A nanobody against an Acaryochloris phosphoribosyltransferase domain protein

The starting nanobody sat against a largely helical face of the target, a phosphoribosyltransferase domain-containing protein from Acaryochloris, using both its CDR loops and its framework. Structures and outcomes alike are a model's predictions, not measurements.

Target: MLPLLAWGHYQGPLKQLLGRLKYDQQAQVARLLGQLLGVTWLETQSHHRQPIVVPIPLHKVRQRERGYNQSALIANSFCQFTGLNVMLNGLVRVRATAAQFSLSPQDRLTNVSEAFRVGPELAQKSRGSKIVLLDDIYTTGATINSAVETLSQAGFQVVEIVVVAKA

Starting design: EVQLVESGGGLVQAGGSLRLSCVASGIRLSFSLLAWYRQPPGNERDWVATIMGSLTFYADSVKGRFTVSRDNAKNTLYLQMNSLEPEDTATYYCWDARSNIWGQGTLVTVSS

Predicted structure:
Amino acid sequence: MLPLLAWGHYQGPLKQLLGRLKYDQQAQVARLLGQLLGVTWLETQSHHRQPIVVPIPLHKVRQRERGYNQSALIANSFCQFTGLNVMLNGLVRVRATAAQFSLSPQDRLTNVSEAFRVGPELAQKSRGSKIVLLDDIYTTGATINSAVETLSQAGFQVVEIVVVAKA
Amino acid sequence: EVQLVESGGGLVQAGGSLRLSCVASGIRLSFSLLAWYRQPPGNERDWVATIMGSLTFYADSVKGRFTVSRDNAKNTLYLQMNSLEPEDTATYYCWDARSNIWGQGTLVTVSS
């Protein structure tokens, strides 16, 4: 199991708060959450030398369900604060299907809409490069597991998962 | 250990004002997401206001009447409540997002 760093808990009060933000407030909040997550990162003792931070690409189904998905803004703010390198397009989604949001949790784990490929810039980096995956919310881990598999098959080493909140 | 202690609640007439305080220990307020919630009698706890860095956010029902602020030197979160209405009657709680810790609450009663 990969190490998971979470700033907070995504249940009850935090979920309620984030669901009430208006769209224009979401970008400001994302930048501040990136800074808070950066403080958490710097406070921990478990650091890997010079990893590349890669955010999970936007998931339109999750954004529609929650009204909030600003992982790229969070990743950029996190990396500006910590000094780590970011590749905002290090992973890209292969495709998403409109039917995914009606699937059961078990069916979502097998759905091809969680498929990724390595973006062109990251593909040019040396094999064995260390990756930190970043997402806004960790729930079942299905999306993260798919991303880890994609990066591993491409020769990269995912060393840590970083999320704003864990369910 | 994170602890949050609310105070400043009481009985006030409609149209009046109160200032609630939440004294924190075990966290640094300047690097926190902090919020006020309230629980009206017989109802669920509901969000009131949030302070995060230099940003403040308010529920529509309290916007323009309530102001959240903090004093980092005293490690204290405040809620200034003006133009109070009977519907504002509730137990008010402060909450720290990172730790998911609540205070014990302070009762505000607004009489008509």
């Amino acid at each position: 199991m990969l190490p998971l760093l979470a700033w907070g808990h995504y249940q009850g009060p935090l979920k309620q708060l984030l669901g009430r933000l208006k769209y224009d407030q979401q970008a400001q909040v994302a930048r501040l959450l990136g800074q808070l997550l950066g403080v958490t990162w710097l406070e921990t003792q478990s650091h890997h030398r010079q990893p590349i931070v890669v955010p999970i690409p936007l998931h339109k189904v999750r954004q529609r369900e929650r009204g909030y998905n600003q992982s790229a803004l969070i990743a950029n703010s996190f990396c500006q604060f910590t000094g780590l390198n970011v590749m905002l397009n290090g992973l890209v989604r292969v495709r998403a299907t409109a039917a995914q949001f009606s699937l059961s949790p078990q069916d979502r784990l097998t759905n091809v809409s969680e498929a990724f490929r390595v973006g062109p810039e990251l593909a040019q980096k040396s094999r064995g490069s260390k990756i930190v995956l970043l997402d806004d919310i960790y729930t079942t881990g299905a999306t993260i597991n798919s991303a880890v598999e994609t990066l591993s098959q491409a020769g990269f080493q995912v060393v840590e998962i970083v999320v704003v909140a864990k369910a | 250990e994170v602890q949050l202690v609310e105070s400043g609640g009481g009985l006030v007439q409609a149209g009046g004002s109160l200032r609630l305080s939440c004294v924190a220990s075990g966290i640094r307020l300047s690097f926190s997401l902090l919020a006020w919630y309230r629980q009206p009698p017989g109802n669920e706890r509901d969000w009131v206001a949030t302070i995060m860095g230099s940003l403040t956010f308010y529920a529509d029902s309290v916007k323009g009447r309530f102001t959240v602020s903090r004093d980092n030197a005293k490690n204290t979160l405040y809620l200034q409540m003006n133009s109070l209405e009977p519907e504002d009657t509730a137990t008010y709680y402060c909450w720290d997002a990172r730790s998911n810790i609540w205070g014990q609450g302070t009762l505000v009663t607004v009489s008509s």

Numbering is sequential along each chain, not by an antibody scheme, and every change was to the binder. Its framework residues Tyr37, Trp47 and Trp102 lay along target Pro13, Leu17 and Arg20. CDR2 covered the target's surface from Leu17 to Leu33, while CDR1 and CDR3 met around target Trp7.

1. The first candidate had isoleucine in place of Ser32, which grazed target Leu36, and methionine in place of Arg98, which packed on target Trp7, hydrogen-bonded to Thr40 and formed a salt bridge with Glu43. Grafting these onto the starting design greatly loosened its predicted grip. No reliable pose emerged. Methionine can make neither polar link, though the isoleucine may share the blame.

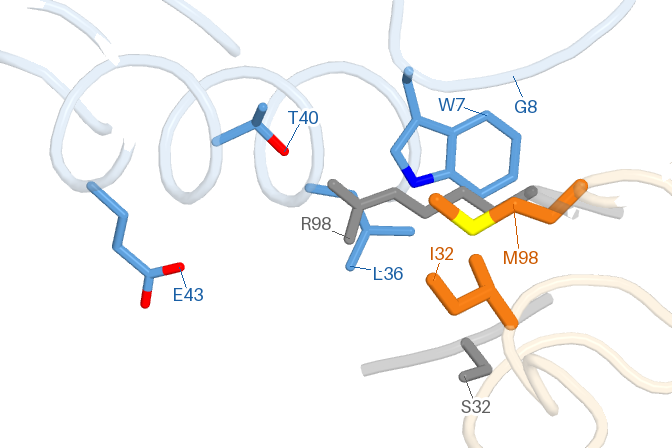
Methionine at 98 and isoleucine at 32 near target Trp7, Leu36, Thr40 and Glu43, with old side chains gray, new ones orange and target residues blue. Dashes in these pictures mark polar contacts in a single prediction; the discussion ignores those that don't recur across predictions.

2. Lysine went in place of Thr50, which lay on target Leu17, and histidine in place of Phe57, which lay on target Leu21, Gln25 and Val29. With these introduced, predicted affinity fell sharply. The model found no convincing placement, perhaps because a charge against Leu17 is costly to bury.

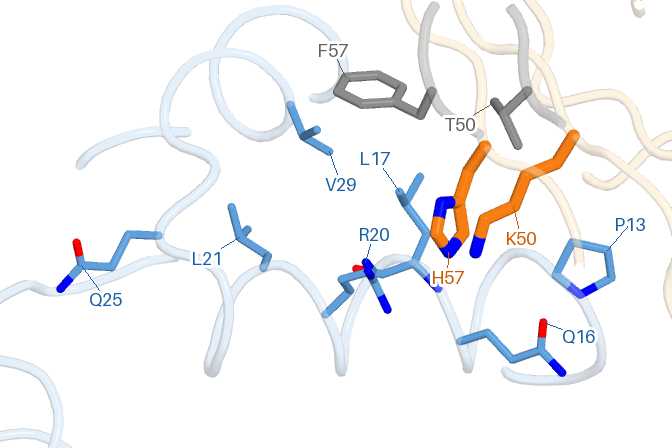
Lysine at 50 and histidine at 57 near target Leu17, Leu21, Gln25 and Val29.

3. Next came phenylalanine in place of binder Leu33, which touched target Trp7 and Leu17, and glycine in place of Phe57, removing the ring beside target Leu21, Gln25 and Val29. The modeled pair appeared to leave binding unaffected and was not kept. The new phenylalanine also reached target Leu14 and Leu18, while glycine made no steady contact. A gain may have offset a loss, or neither mattered much.

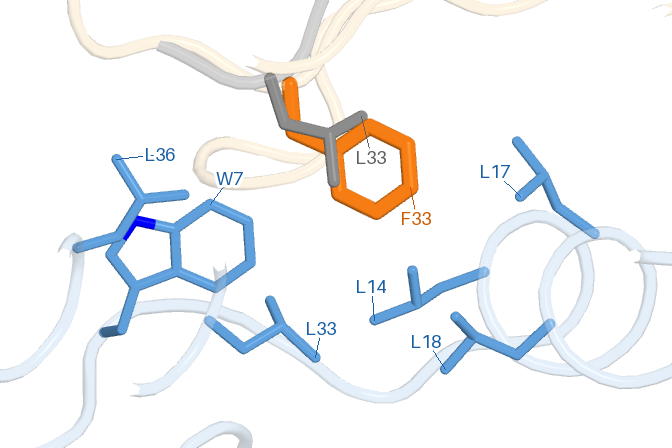
Phenylalanine at 33 among target Trp7, Leu14, Leu17 and Leu18.

4. This candidate had only lysine in place of Arg98, the partner of target Trp7, Thr40 and Glu43. Adding it was expected to make binding tighter, and it became the best design so far. Lysine kept the Trp7 packing and Thr40 hydrogen bond but lost the salt bridge, which was apparently dispensable. Its slimmer tip may have fitted better.

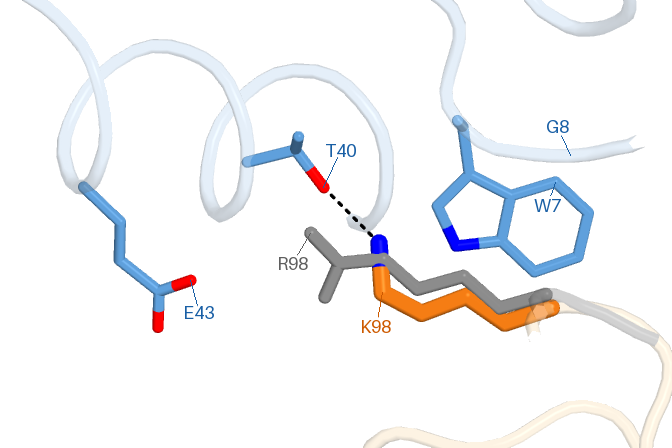
Lysine at 98 with target Trp7, Thr40 and Glu43.

5. Proline went in place of Thr50, on target Leu17, and arginine in place of Leu55, on target Gln28 and Leu32. The complex was predicted to be looser than with the best design so far. Proline still met Leu17, but arginine only brushed Gln28, and binder Met52 left target Leu33. Lost nonpolar packing may have outweighed the gains, including a salt bridge from binder Arg28 to target Glu43.

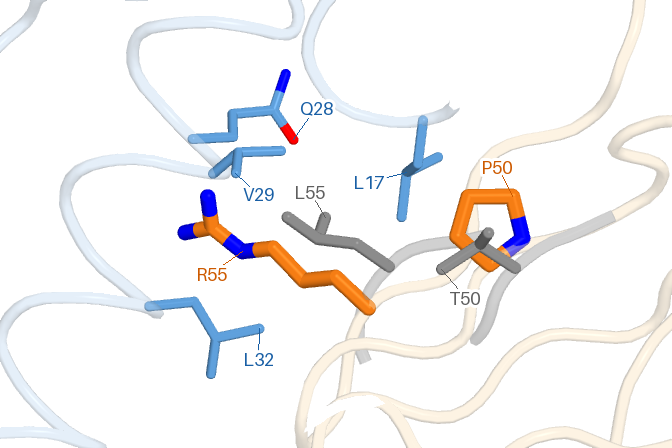
Proline at 50 and arginine at 55 near target Leu17, Gln28 and Leu32.

6. The changes were leucine in place of Phe31, then just grazing target Leu36, and tyrosine in place of Phe57, on target Leu21, Gln25 and Val29. Grafting them on loosened the predicted grip. Tyrosine kept those partners, and leucine skimmed target Leu36 and Val39. Binder Met52 again lost target Leu33 as Arg28 gained target Glu43, but the contacts offered no clear explanation.

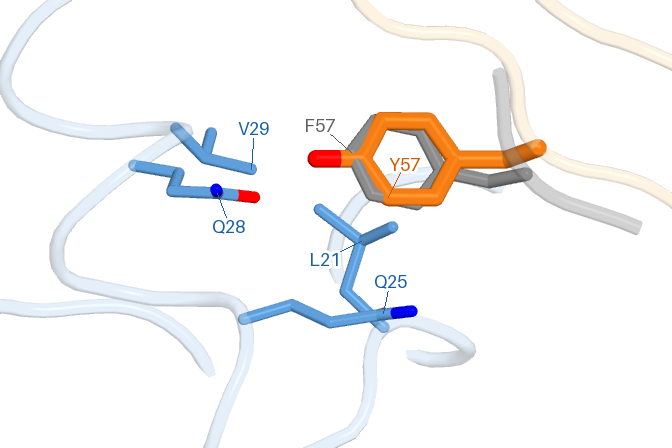
Tyrosine at 57 with target Leu21, Gln25, Gln28 and Val29.

7. Isoleucine went in place of Met52, which packed on target Val29, Leu32 and Leu33, and glycine in place of Ala97, which packed on target Trp7. With these introduced, computed affinity rose, and both were carried forward. Isoleucine added target Leu36, glycine lightly touched target Trp7, Gly8 and His9, and binder Trp47 gained a backbone hydrogen bond to target Gln16. Either a better fit among the leucines or closer seating of CDR3 could have helped.

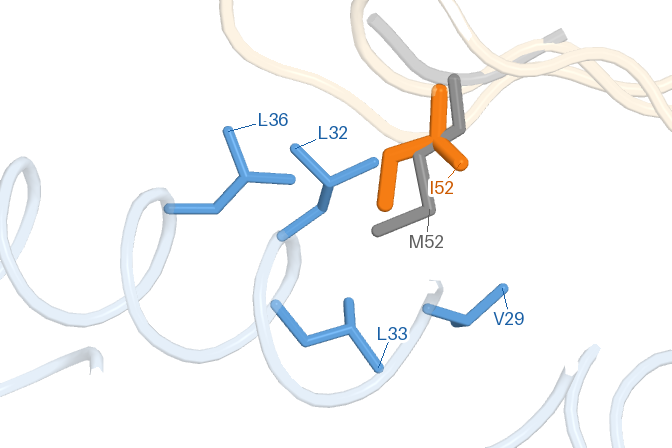
Isoleucine at 52 with target Val29, Leu32, Leu33 and Leu36.

8. This candidate had phenylalanine in place of Leu55, on target Gln28 and Leu32, and serine in place of Gly97, beside target Trp7. The modeled pair appeared to impair binding severely. No trustworthy pose remained, so crowding at either site is only a guess.

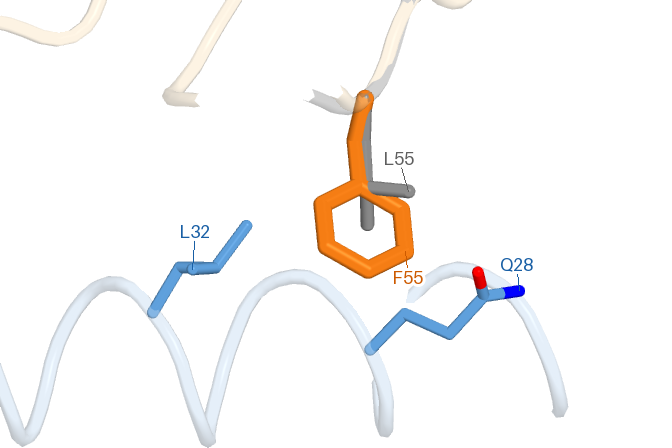
Phenylalanine at 55, laid onto the earlier pose, near target Gln28 and Leu32.

9. Glycine went in place of Phe31, which brushed target Trp7 and Leu36, and phenylalanine in place of binder Leu33, on target Trp7. Adding them was expected to make binding weaker. The new ring also reached target Leu14, Leu17 and Leu33, but binder Ile52 lost target Leu33 and Lys98 lost its hydrogen bond to target Thr40. Since this ring had been tolerated in the third candidate, the glycine or the altered neighbors may have been responsible.

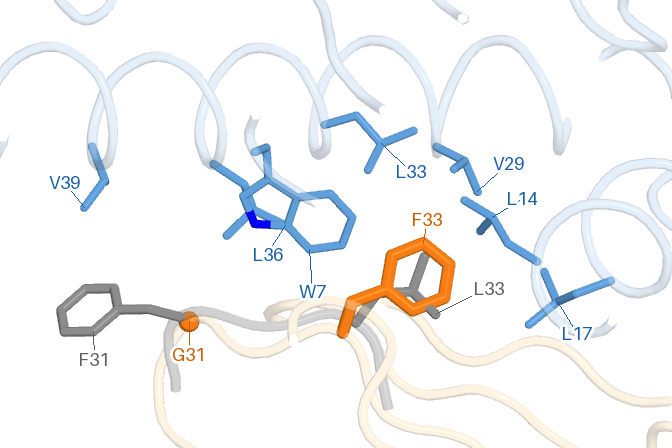
Glycine at 31 and phenylalanine at 33 near target Trp7, Leu14, Leu17 and Leu36.

10. Arginine went in place of Ser30, which had no steady contact, and leucine in place of Phe57, on target Leu21, Gln25 and Val29. The complex was predicted to be tighter, and this became the best design so far. Arginine found no lasting partner and leucine held only Gln25, so the contacts did not explain the gain. A ring at 57 seemed unnecessary.

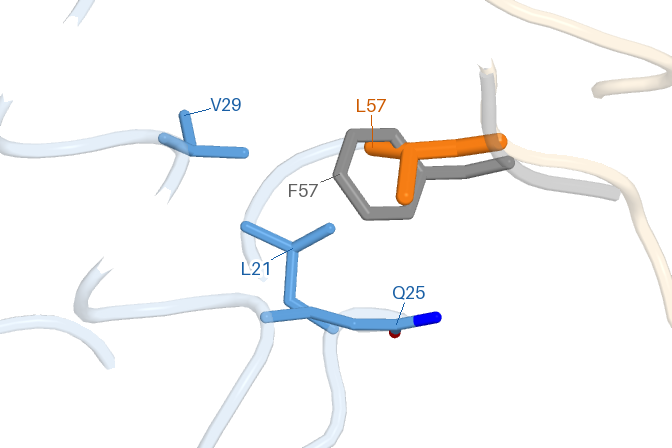
Leucine at 57 near target Leu21, Gln25 and Val29.

11. The changes were valine in place of Leu55, on target Gln28 and Leu32, and leucine in place of Gly97, which skimmed target Trp7 and Gly8. Grafting them on greatly loosened the predicted grip. Valine lost Leu32, and although leucine packed on target Trp7 and Leu14, the hydrogen bonds to target Gln16 and Thr40 vanished. Bulk at 97 may have propped the surfaces apart.

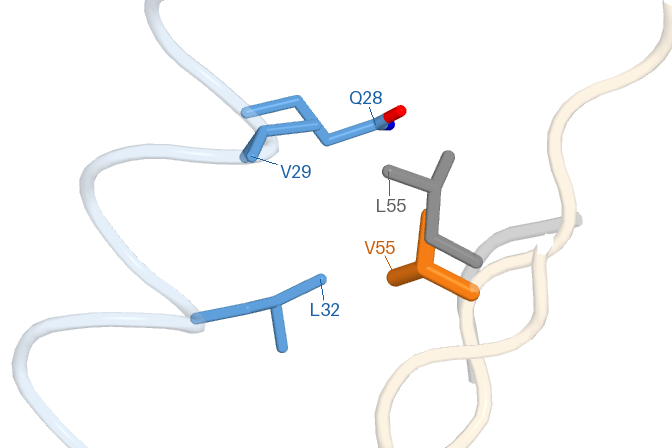
Valine at 55 near target Gln28, Val29 and Leu32.

12. Aspartate went in place of Ser54, which had no steady partner. With it introduced, predicted affinity held steady, and the serine stayed. Binder Arg45 gained a backbone hydrogen bond to target Gln16, but the aspartate remained out of contact, probably explaining the indifference.

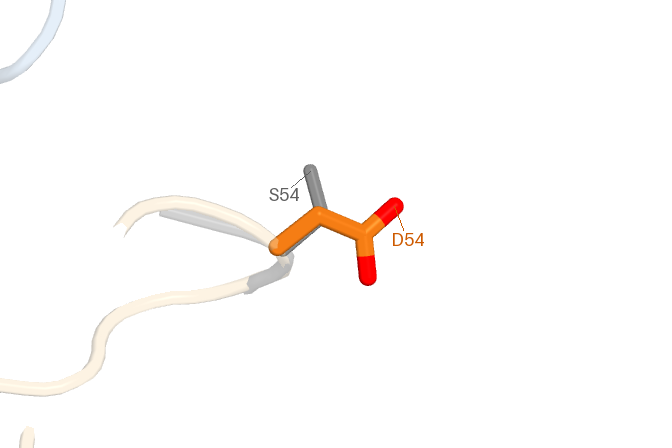
Aspartate at 54, with no target residue close enough to be drawn.

13. This candidate had phenylalanine in place of Ile52, then on target Leu32, and leucine in place of Lys98, which lay on target Trp7 and hydrogen-bonded to Thr40. The modeled pair appeared to impair binding greatly. The ring covered target Val29, Leu32, Leu33 and Leu36, but the hydrogen bonds to target Thr40 and Gln16 were gone. As with the earlier methionine, losing the polar tip at 98 was a plausible cause.

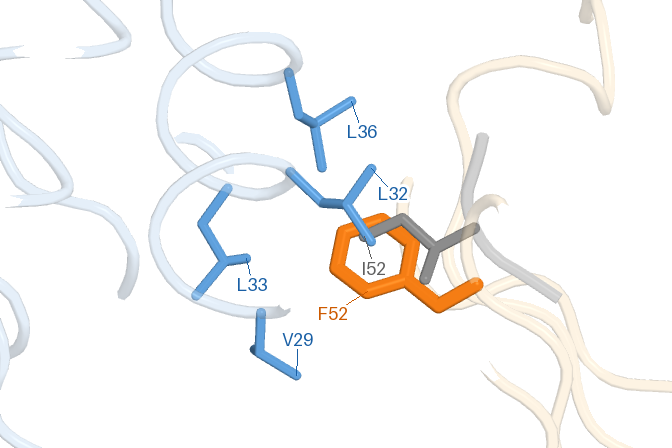
Phenylalanine at 52 with target Val29, Leu32, Leu33 and Leu36.

14. Arginine went in place of binder Leu33, on target Trp7, and lysine in place of Leu55, on target Gln28 and Leu32. Adding them was expected to make binding far weaker. The model could not place the binder with confidence, presumably because both charges faced greasy surfaces.

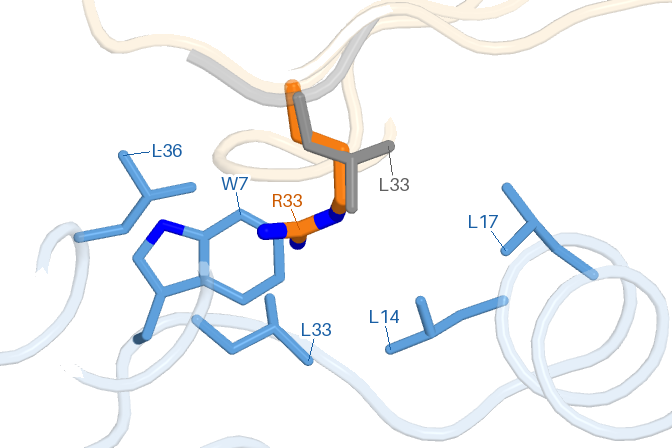
Arginine at 33, laid onto the earlier pose, near target Trp7, Leu14 and Leu17.

15. Alanine went in place of Gly53, which grazed target Leu32, and isoleucine in place of Leu57, on target Gln25. The predicted complex was about as tight as before, and neither change was kept. Alanine still grazed Leu32 and isoleucine traded Gln25 for target Leu21, suggesting a tolerant edge. A new salt bridge from binder Asp60 to target Lys22 brought no evident net benefit.

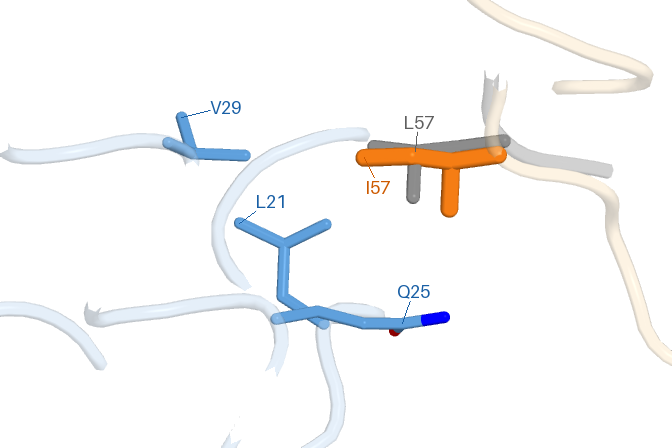
Isoleucine at 57 near target Leu21, Gln25 and Val29.

16. Isoleucine went in place of Phe31, on target Val39, and arginine in place of binder Leu33, on target Trp7. Grafting them on greatly loosened the predicted grip, leaving no credible pose. Arginine at 33 had now fared badly with different companions, suggesting that its nonpolar surroundings rejected the charge.

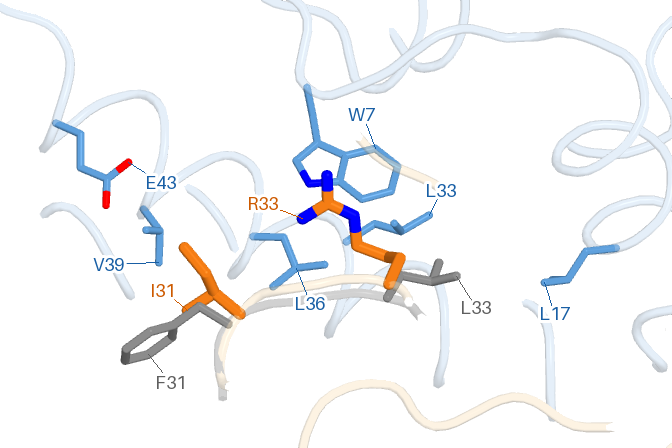
Isoleucine at 31 and arginine at 33, laid onto the earlier pose, near target Trp7, Leu17, Leu36 and Val39.

The best design overall was the tenth candidate, carrying Arg30, Ile52, Leu57, Gly97 and Lys98. It had a confidently modeled interface and was predicted to bind far better than the start.

Final design: EVQLVESGGGLVQAGGSLRLSCVASGIRLRFSLLAWYRQPPGNERDWVATIIGSLTLYADSVKGRFTVSRDNAKNTLYLQMNSLEPEDTATYYCWDGKSNIWGQGTLVTVSS

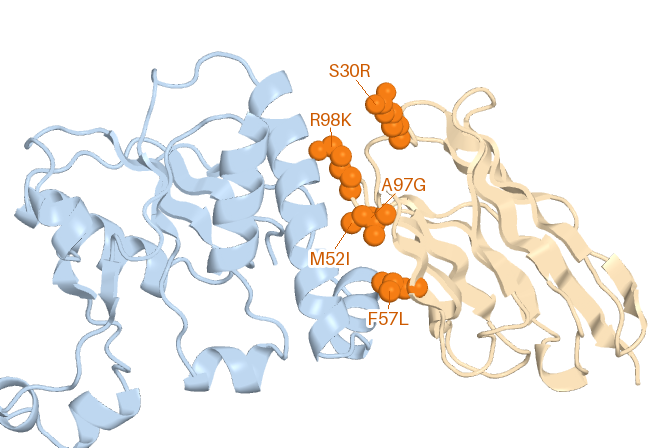
The final complex, with the target pale blue, the binder pale orange and side chains that differ from the start as orange spheres.

The predictions favor keeping the binder's base: Tyr37, Trp95 and Trp102 around target Pro13, Trp47 and Thr50 on target Leu17, and Asp46 paired with target Arg20. Of these, only Thr50 was varied. Around it they favor nonpolar side chains, with Phe31 by target Val39, leucine at 33 on target Trp7, and Ile52 and Leu55 on target Leu32. Position 57 seems content with a medium aliphatic residue. In CDR3 they favor glycine at 97 and, at 98, a lysine that lies on target Trp7 and hydrogen-bonds to Thr40.

They disfavor positive charge at 33, 50 or 55, bulk at 97 and a purely nonpolar residue at 98, though each was tried only alongside another change. More contacts did not reliably mean tighter predicted binding, especially when the hydrogen bonds to target Thr40 and Gln16 were lost in exchange.